Target, bacterial precorrin-2 C(20)-methyltransferase: MNGPDMREPDMSRLGTFWGIGVGPGPAGYIPLAALEALQQADLVFAPRARNAETSVALQCLEGIEIPPQRLREIEFNMDPDRTVLREHYAELAETIAVELRAGRNVAYLTIGDTLTYSTYGYILAALRDLLPGLPQRTFPGITSYAAAAAAMGWPLGEGKERTLILPCPEDAAALRLDIECHDIVVLMKIGARLSWVLELLRDMGIAEHCAFARRIGLPDEMLATGVNSLCATGAMGYLATLLIRKTPREKRHT

Starting minibinder: MDEEFLAALAKLTLEELDSFNDFFEEAEQNVGLGEFLGDGMVDASEDTQVYYALLYFVDKVEKRRQ

Predicted structure:
């Protein structure tokens, strides 16, 4: 068979790679065009924890049958070491590349939107490096903050409003500046910072115009519109989103 | 649990705390946190899952420091 330095002009035989976002949470959170691609895929890749019976992404597809022979639940080991984890992404991409070189169409599942703070981008970048000219289509999914906004009826932008979406900054002064410079701030990756974030929102007098969502789409999701009385406890800032605005929408009219 | 959680967080530098936030979300996004932790953690409360993920992370970074 061809060695790694043997030039092979058979790039026209590459399979198509489809990135598909699913969820968060309820069944049916998949675009119809993405579902059509999923049904046409020769193989469907979904990462899975070693001890899990099935991938979390497949749980978001409740009611949609994928023949077992097309399913590739690939064990993916999470590691706190970024170098080790990067190697794991590269290994997963190599595994997918084997199938694409064989001319198989491959769908890859990820939770949420495929290109918004998503690890799917690492897989796509690795595959494009391995397979220049790879035919591919990335379908959008639903980000956690879009799902949160929908669940609470909280618009993320109207008219000429400027919306900033970012991971929580290190300190209150940086966040205050972001809030002052934008109409809406969507705060992600809050973690242990939730306590001082809520204090800042109260100090600015805007807490009742903000909304909090935690574990959106999960059975234990927590939603709060108006966060003045919200107290940060334990791990509340993990898998959490704050939607921040300085003024009420309806009360801005003259 | 807040005291134990804060004590575990105090073992991390600010850079490692940011890394834990990334690790936590990537674990949930790739494989699911309860599934990653195993040992029945899929049924545990979210606070418990995050706490054990933090313990796992702290153990790994402390071992790497030697």
């Amino acid at each position: 068979m061809n060695g790694p330095d043997m030039r092979e002009p058979d790039m026209s035989r590459l399979g198509t790679f489809w990135g598909i976002g699913v969820g968060p949470g309820p069944a049916g959170y998949i675009p119809l065009a993405a579902l059509e691609a999923l049904q046409q895929a020769d193989l469907v890749f979904a990462p899975r924890a070693r001890n899990a019976e099935t991938s979390v992404a497949l749980q978001c597809l409740e009611g949609i049958e994928i023949p077992p022979q097309r399913l590739r639940e690939i064990e993916f080991n999470m590691d706190p070491d970024r170098t080790v984890l990067r190697e794991h992404y590269a290994e997963l991409a190599e595994t997918i590349a084997v199938e694409l070189r064989a001319g198989r169409n491959v769908a890859y599942l990820t939770i949420g939107d495929t290109l918004t703070y998503s690890t799917y981008g690492y897989i796509l970048a690795a595959l494009r490096d391995l397979l220049p000219g790879l035919p591919q289509r990335t379908f959008p999914g639903i980000t956690s903050y879009a799902a949160a906004a929908a669940a609470m009826g909280w618009p993320l932008g109207e008219g000429k409003e400027r919306t900033l979406i970012l991971p929580c900054p290190e300190d209150a002064a940086a966040l205050r500046l972001d809030i002052e410079c934008h109409d809406i701030v969507v705060l992600m990756k809050i973690g242990a910072r939730l306590s001082w974030v809520l204090e800042l929102l109260r100090d600015m007098g805007i807490a009742e115009h903000c909304a909090f969502a935690r574990r959106i789409g999960l059975p234990d999701e927590m939603l709060a519109t108006g966060v003045n009385s919200l107290c940060a406890t334990g791990a509340m800032g993990y898998l959490a989103t704050l939607l921040i605005r300085k003024t009420p929408r309806e009360k801005r009219h003259t | 649990m807040d005291e134990e959680f804060l004590a575990a967080l105090a073992k991390l530098t600010l850079e490692e705390l940011d890394s834990f936030n990334d690790f936590f979300e990537e674990a949930e996004q790739n494989v699911g946190l309860g599934e990653f932790l195993g040992d029945g953690m899929v049924d545990a409360s979210e606070d418990t899952q995050v706490y054990y993920a933090l313990l796992y992370f702290v153990d790994k970074v402390e071992k790497r420091r030697q």

All structures and binding effects here are computed rather than measured, so they may be mistaken.

## Trial 1: D18V/D22T/F23P

Relative to the starting design, the first parent, D18V/D22T/F23P is predicted to destabilize the complex severely. In the parent's helix 2, D18 and D22 form salt bridges with target R193 and K189, respectively, and F23 rests against target M78, D79 and P80. The variant cannot be placed reliably. Lost charge pairs and a proline inside a helix are both plausible causes.

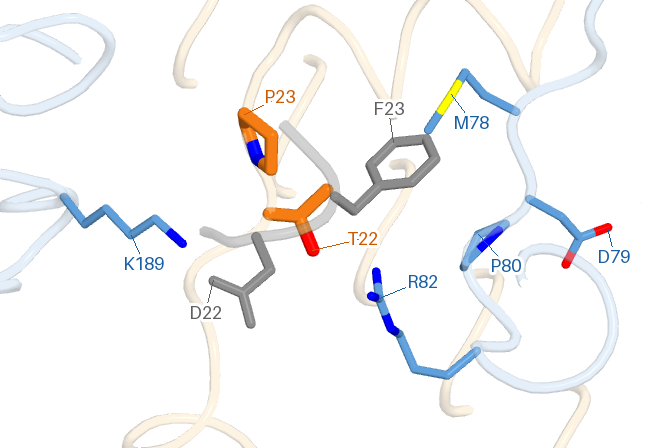
F23P and D22T overlaid on the parent's pose, with old side chains gray, new ones orange, and target M78, D79, P80, R82 and K189 blue. Only one of the repeated predictions is pictured each time, with dashes for its possible hydrogen bonds; the text counts only contacts that most of the models share.

## Trial 2: N21W/D47E/F57K

N21W/D47E/F57K is predicted to impair binding greatly, and the parent stays. Binder N21 only grazes target K189 to G191 and Y238, D47 pairs with target R214, and F57 lies against target P80. The variant has no dependable pose. Tryptophan may be too bulky, or lysine a poor partner for the proline ring, but the effects cannot be separated.

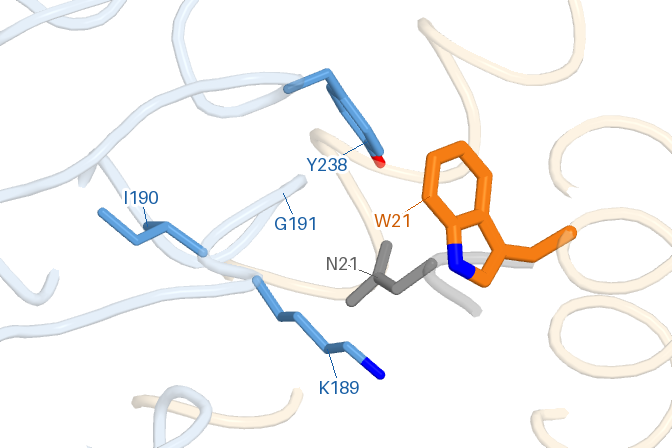
N21W overlaid on the parent's pose, with target K189, I190, G191 and Y238.

## Trial 3: F20M/E35Y/D47V

The combination F20M/E35Y/D47V is predicted to destabilize the complex and is dropped. In the parent, F20 meets target Y238, and E35 lies along target A52 and V56. Valine cannot replace the salt bridge from binder D47 to target R214, which may contribute, although the new contacts are uncertain.

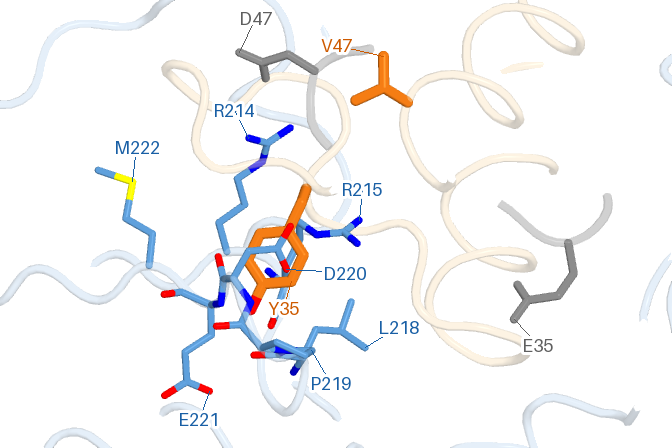
E35Y and D47V overlaid on the parent's pose, with target R214, R215 and L218 to M222.

## Trial 4: F5V/N21M/D22L

F5V/N21M/D22L is predicted to impair binding, so the parent stands. Binder F5 sits in helix 1 against target G234, A235 and Y238, a span valine probably cannot cover. The other mutations lengthen binder residue 21 and remove the charge facing target K189. Without a trustworthy pose, none can be singled out.

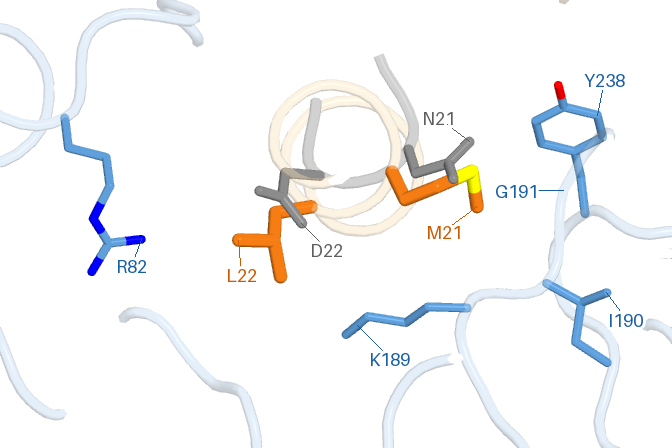
N21M and D22L with target R82, K189, I190, G191 and Y238.

## Trial 5: D18Y/D47E/F57L

D18Y/D47E/F57L is predicted to destabilize the complex sharply and is set aside. It removes the acid paired with target R193, lengthens the one paired with target R214, and takes the aromatic ring away from target P80. Any of these could matter, and the variant's placement is unresolved.

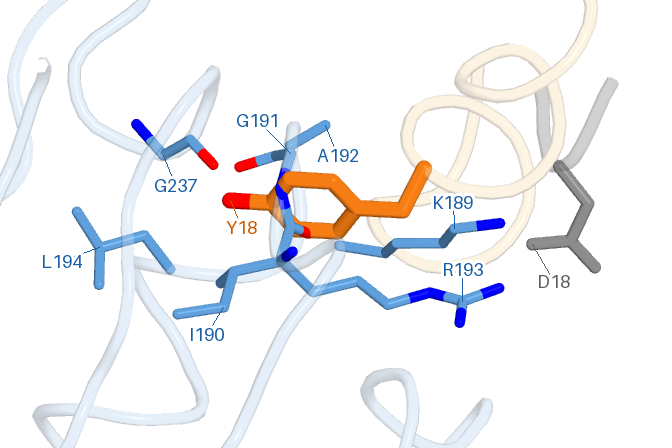
D18Y overlaid on the parent's pose, with target K189 to L194 and G237.

## Trial 6: D39P

D39P is predicted to improve binding, and this variant becomes the parent. D39, in a binder loop, has no lasting contact with the target, whereas proline settles against target N51. Binder Q29 also gains a hydrogen bond to target S118. Proline restricts the backbone, so it may help by steadying the loop as well as by adding contact.

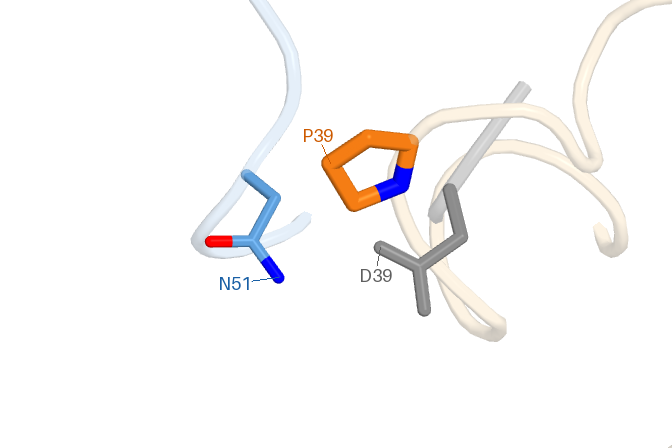
D39P with target N51.

## Trial 7: E26R

The charge reversal E26R is predicted to impair binding severely and is not kept. From helix 2, binder E26 forms a salt bridge with target R82, hydrogen-bonds to target Y89 and touches target T119. The variant yields no reliable pose. A long, positive side chain here probably repels R82 or crowds the site.

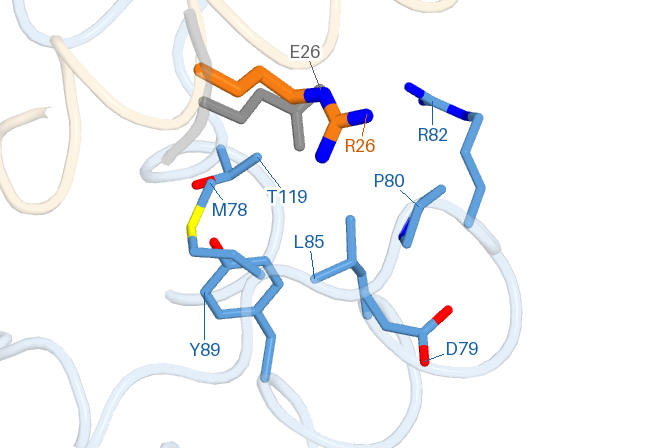
E26R with target M78, R82, L85, Y89 and T119.

## Trial 8: F24V

F24V is predicted to stabilize the complex greatly and joins D39P in the parent. Both side chains at this helix 2 position contact target Y238 and L239. Elsewhere, binder D2 now reaches target T233, N21 hydrogen-bonds to the backbone of target K189, and E25 meets target L239, while L9 leaves target A192. These shifts suggest that the ring is oversized, and that valine keeps the hydrophobic contact while letting the helix seat better.

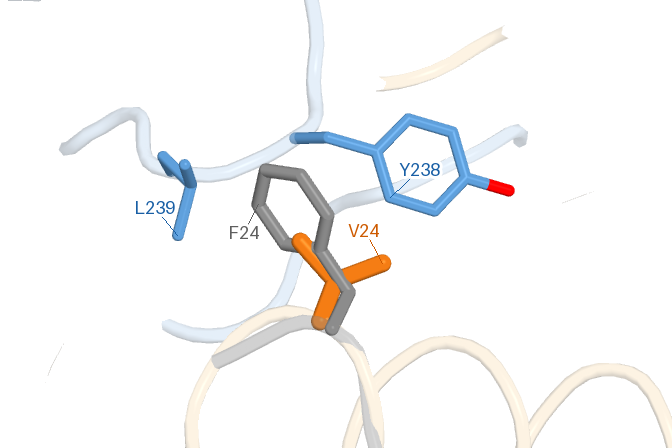
F24V with target Y238 and L239.

## Trial 9: L33R

L33R is predicted to destabilize the complex drastically, so leucine stays. Binder L33, in helix 3, only brushes target L239, and the variant has no credible placement, so the contacts do not explain the result. Leucine may support the binder's own fold in a way a charged residue cannot.

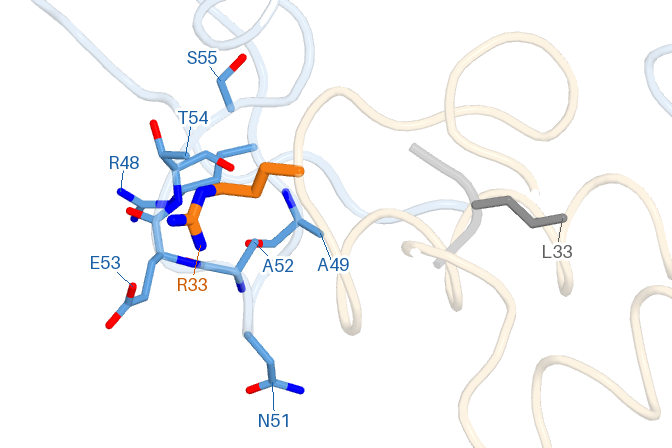
L33R overlaid on the parent's pose, with target R48, A49 and N51 to S55.

## Trial 10: L17Q/N21T/E46L

L17Q/N21T/E46L is predicted to improve binding, and all three mutations pass into the parent. Binder residue 17 has no persistent target contact before or after. T21 leans on target K189, replacing the hydrogen bond from N21 to that residue's backbone. In helix 4, L46 stays against target R214, R215 and L239 but gives up the salt bridges E46 makes to the arginines.

Target R215 gains a salt bridge with binder E28 and a hydrogen bond with binder Q49, while binder E25 loses touch with target K189. Leucine may suit the arginines' aliphatic stems and free R215 for other partners, but no mutation is tested alone.

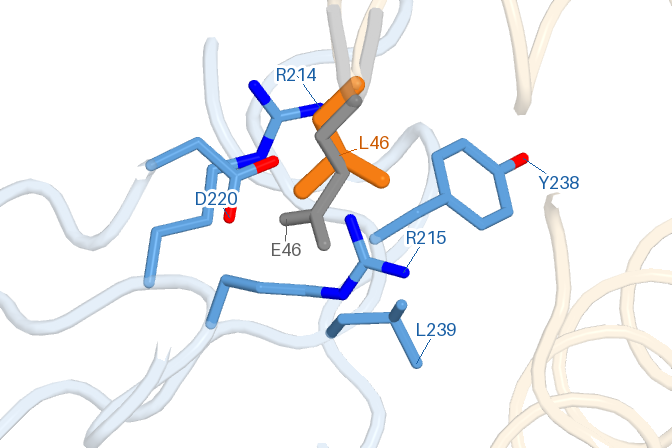
E46L with target R214, R215, D220, Y238 and L239.

## Trial 11: N30V

Predicted binding is essentially unchanged by N30V, and the parent keeps asparagine. In helix 2, binder N30 hydrogen-bonds to target Y89 and T119 and lies against target F76 and T119. Valine loses the hydrogen bonds, retains the packing and adds target P47, so nonpolar contact may offset the polar loss.

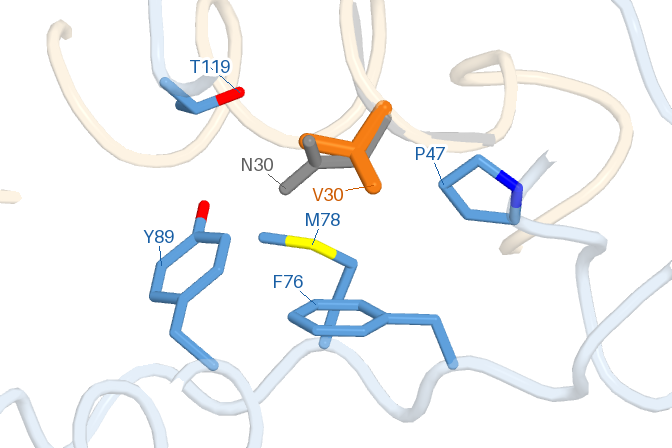
N30V with target P47, F76, M78, Y89 and T119.

## Trial 12: L46H

L46H is predicted to leave the complex about as stable, and is not adopted. Histidine keeps leucine's contacts with target R214, R215 and L239. It adds hydrogen bonds to the backbone of target A235 and Y238, and from its own backbone to target D220. The cost of stripping water from polar groups may cancel their benefit.

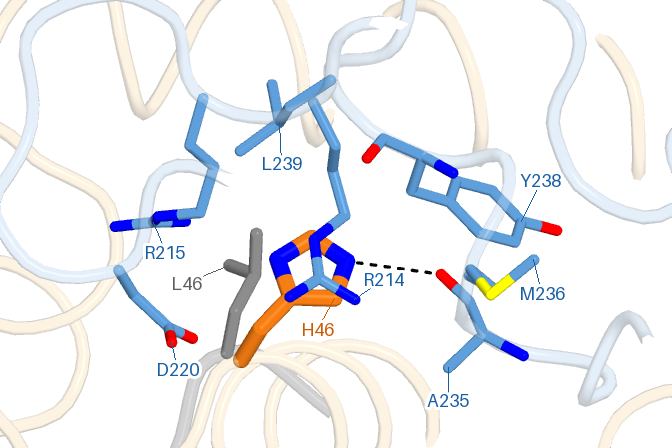
L46H with target R214, R215, D220, A235, Y238 and L239.

## Trial 13: R64H

R64H makes little difference to predicted binding, so arginine remains. Near the end of helix 4, binder R64 forms a salt bridge with target D81, which histidine hardly reaches. The pair appears dispensable, as is common for salt bridges exposed to water.

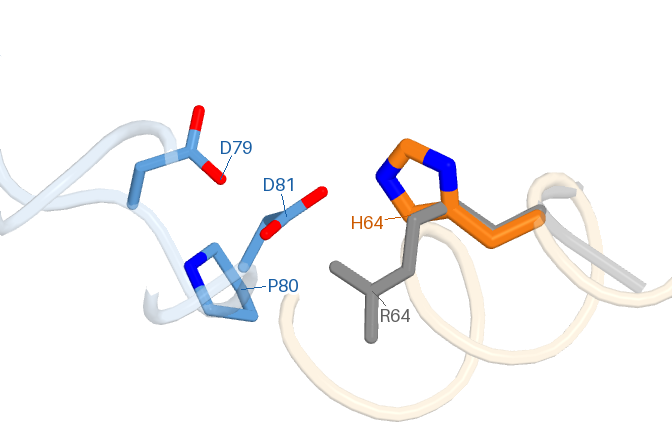
R64H with target D79, P80 and D81.

## Trial 14: K60R

K60R is predicted neither to improve nor to impair binding, and the parent is retained. Both side chains reach from helix 4 to target P80, and arginine adds a salt bridge with target D79. As in trial 13, charge pairing with this target loop seems to count for little.

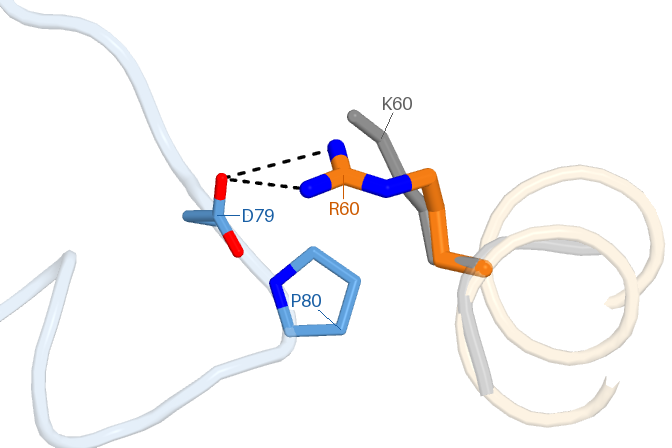
K60R with target D79 and P80.

## Trial 15: E28I

E28I is predicted to destabilize the complex strongly and is discarded. Isoleucine preserves this helix 2 position's contact with target L239 but loses the packing and salt bridge with target R215. Also gone are the hydrogen bonds from binder Q49 to target R215 and binder Q29 to target S118, and the contact of binder E25 with target L239. The glutamate therefore seems to anchor a wider network.

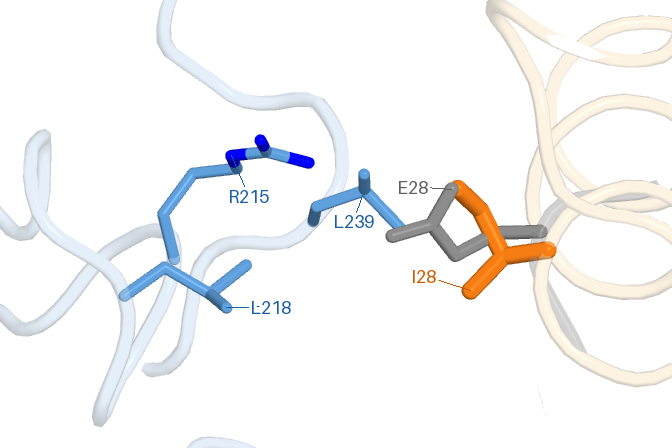
E28I with target R215, L218 and L239.

## Trial 16: E26A

With E26A, predicted binding stays about level, and the parent keeps glutamate. Alanine gives up the salt bridge to target R82 and the hydrogen bond to target Y89, and only skims target M78, Y89 and T119. This suggests that the penalty in trial 7 comes from arginine's charge or bulk more than from losing the acid.

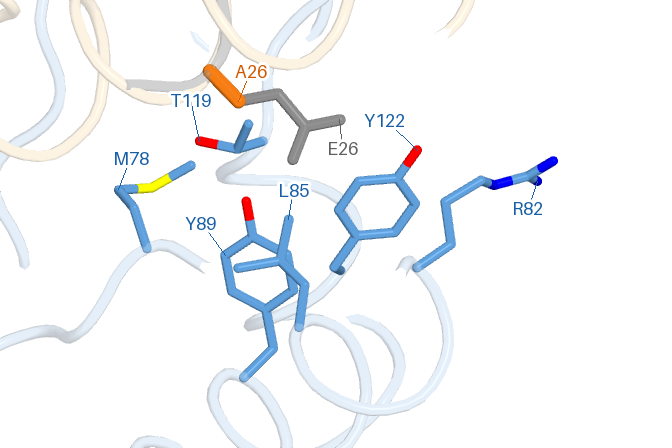
E26A with target M78, R82, L85, Y89, T119 and Y122.

## Trial 17: Q29E

Q29E is predicted to have no clear effect on the stability of the complex and is not carried forward. In helix 2, binder Q29 hydrogen-bonds to target S118 and T119, including the T119 backbone. Glutamate keeps these bonds and adds target T110, a gain perhaps balanced by the cost of burying a charge.

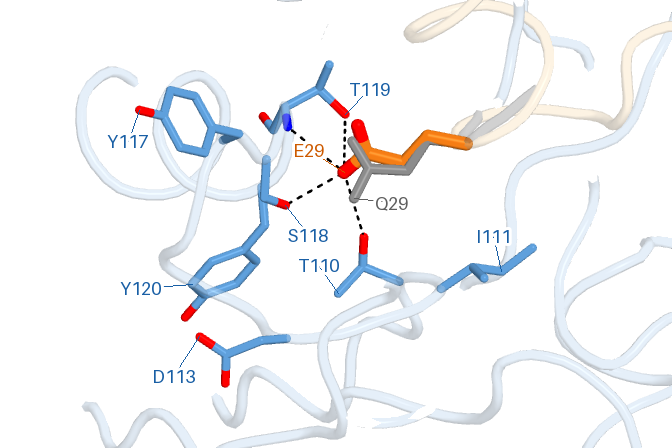
Q29E with target T110, I111, D113 and Y117 to Y120.

## The resulting design

The best design is the trial 10 variant, which carries L17Q/N21T/F24V/D39P/E46L and is predicted to bind far better than the start.

Its sequence: MDEEFLAALAKLTLEEQDSFTDFVEEAEQNVGLGEFLGPGMVDASLDTQVYYALLYFVDKVEKRRQ

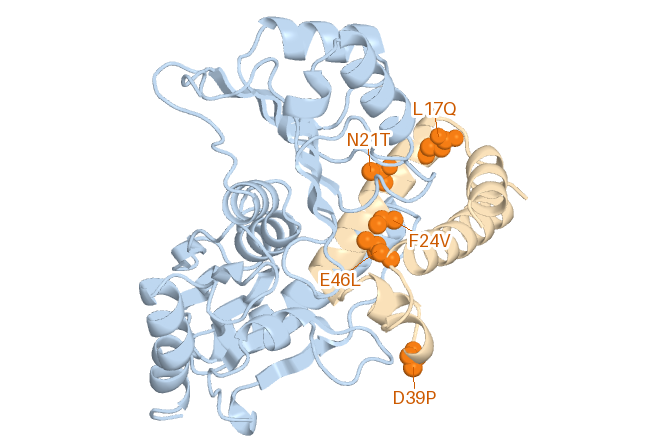
The whole final complex, with the target pale blue, the binder pale orange, and side chains that differ from the start as orange spheres.

## What the predictions favor

Binder helix 2 carries most of the modelled interface, supported by helix 4. Single mutations most clearly favor a compact hydrophobic residue at 24 against target Y238 and L239, glutamate at 28 facing target R215, and proline at 39 beside target N51.

Evidence from combined mutations is less certain. It favors Q17, T21 and L46 together, with histidine an equal alternative at 46. It also supports keeping aromatic residues at binder 5 and 20 near target Y238 and at 23 and 57 near target P80, and aspartates at 18, 22 and 47 opposite target R193, K189 and R214.

The binder tolerates A26, E29, V30, R60 and H64 individually, so an extra hydrogen bond or salt bridge does not guarantee better predicted binding. The predictions argue against arginine at 26 or 33, phenylalanine at 24, isoleucine at 28 and, more tentatively, proline within helix 2.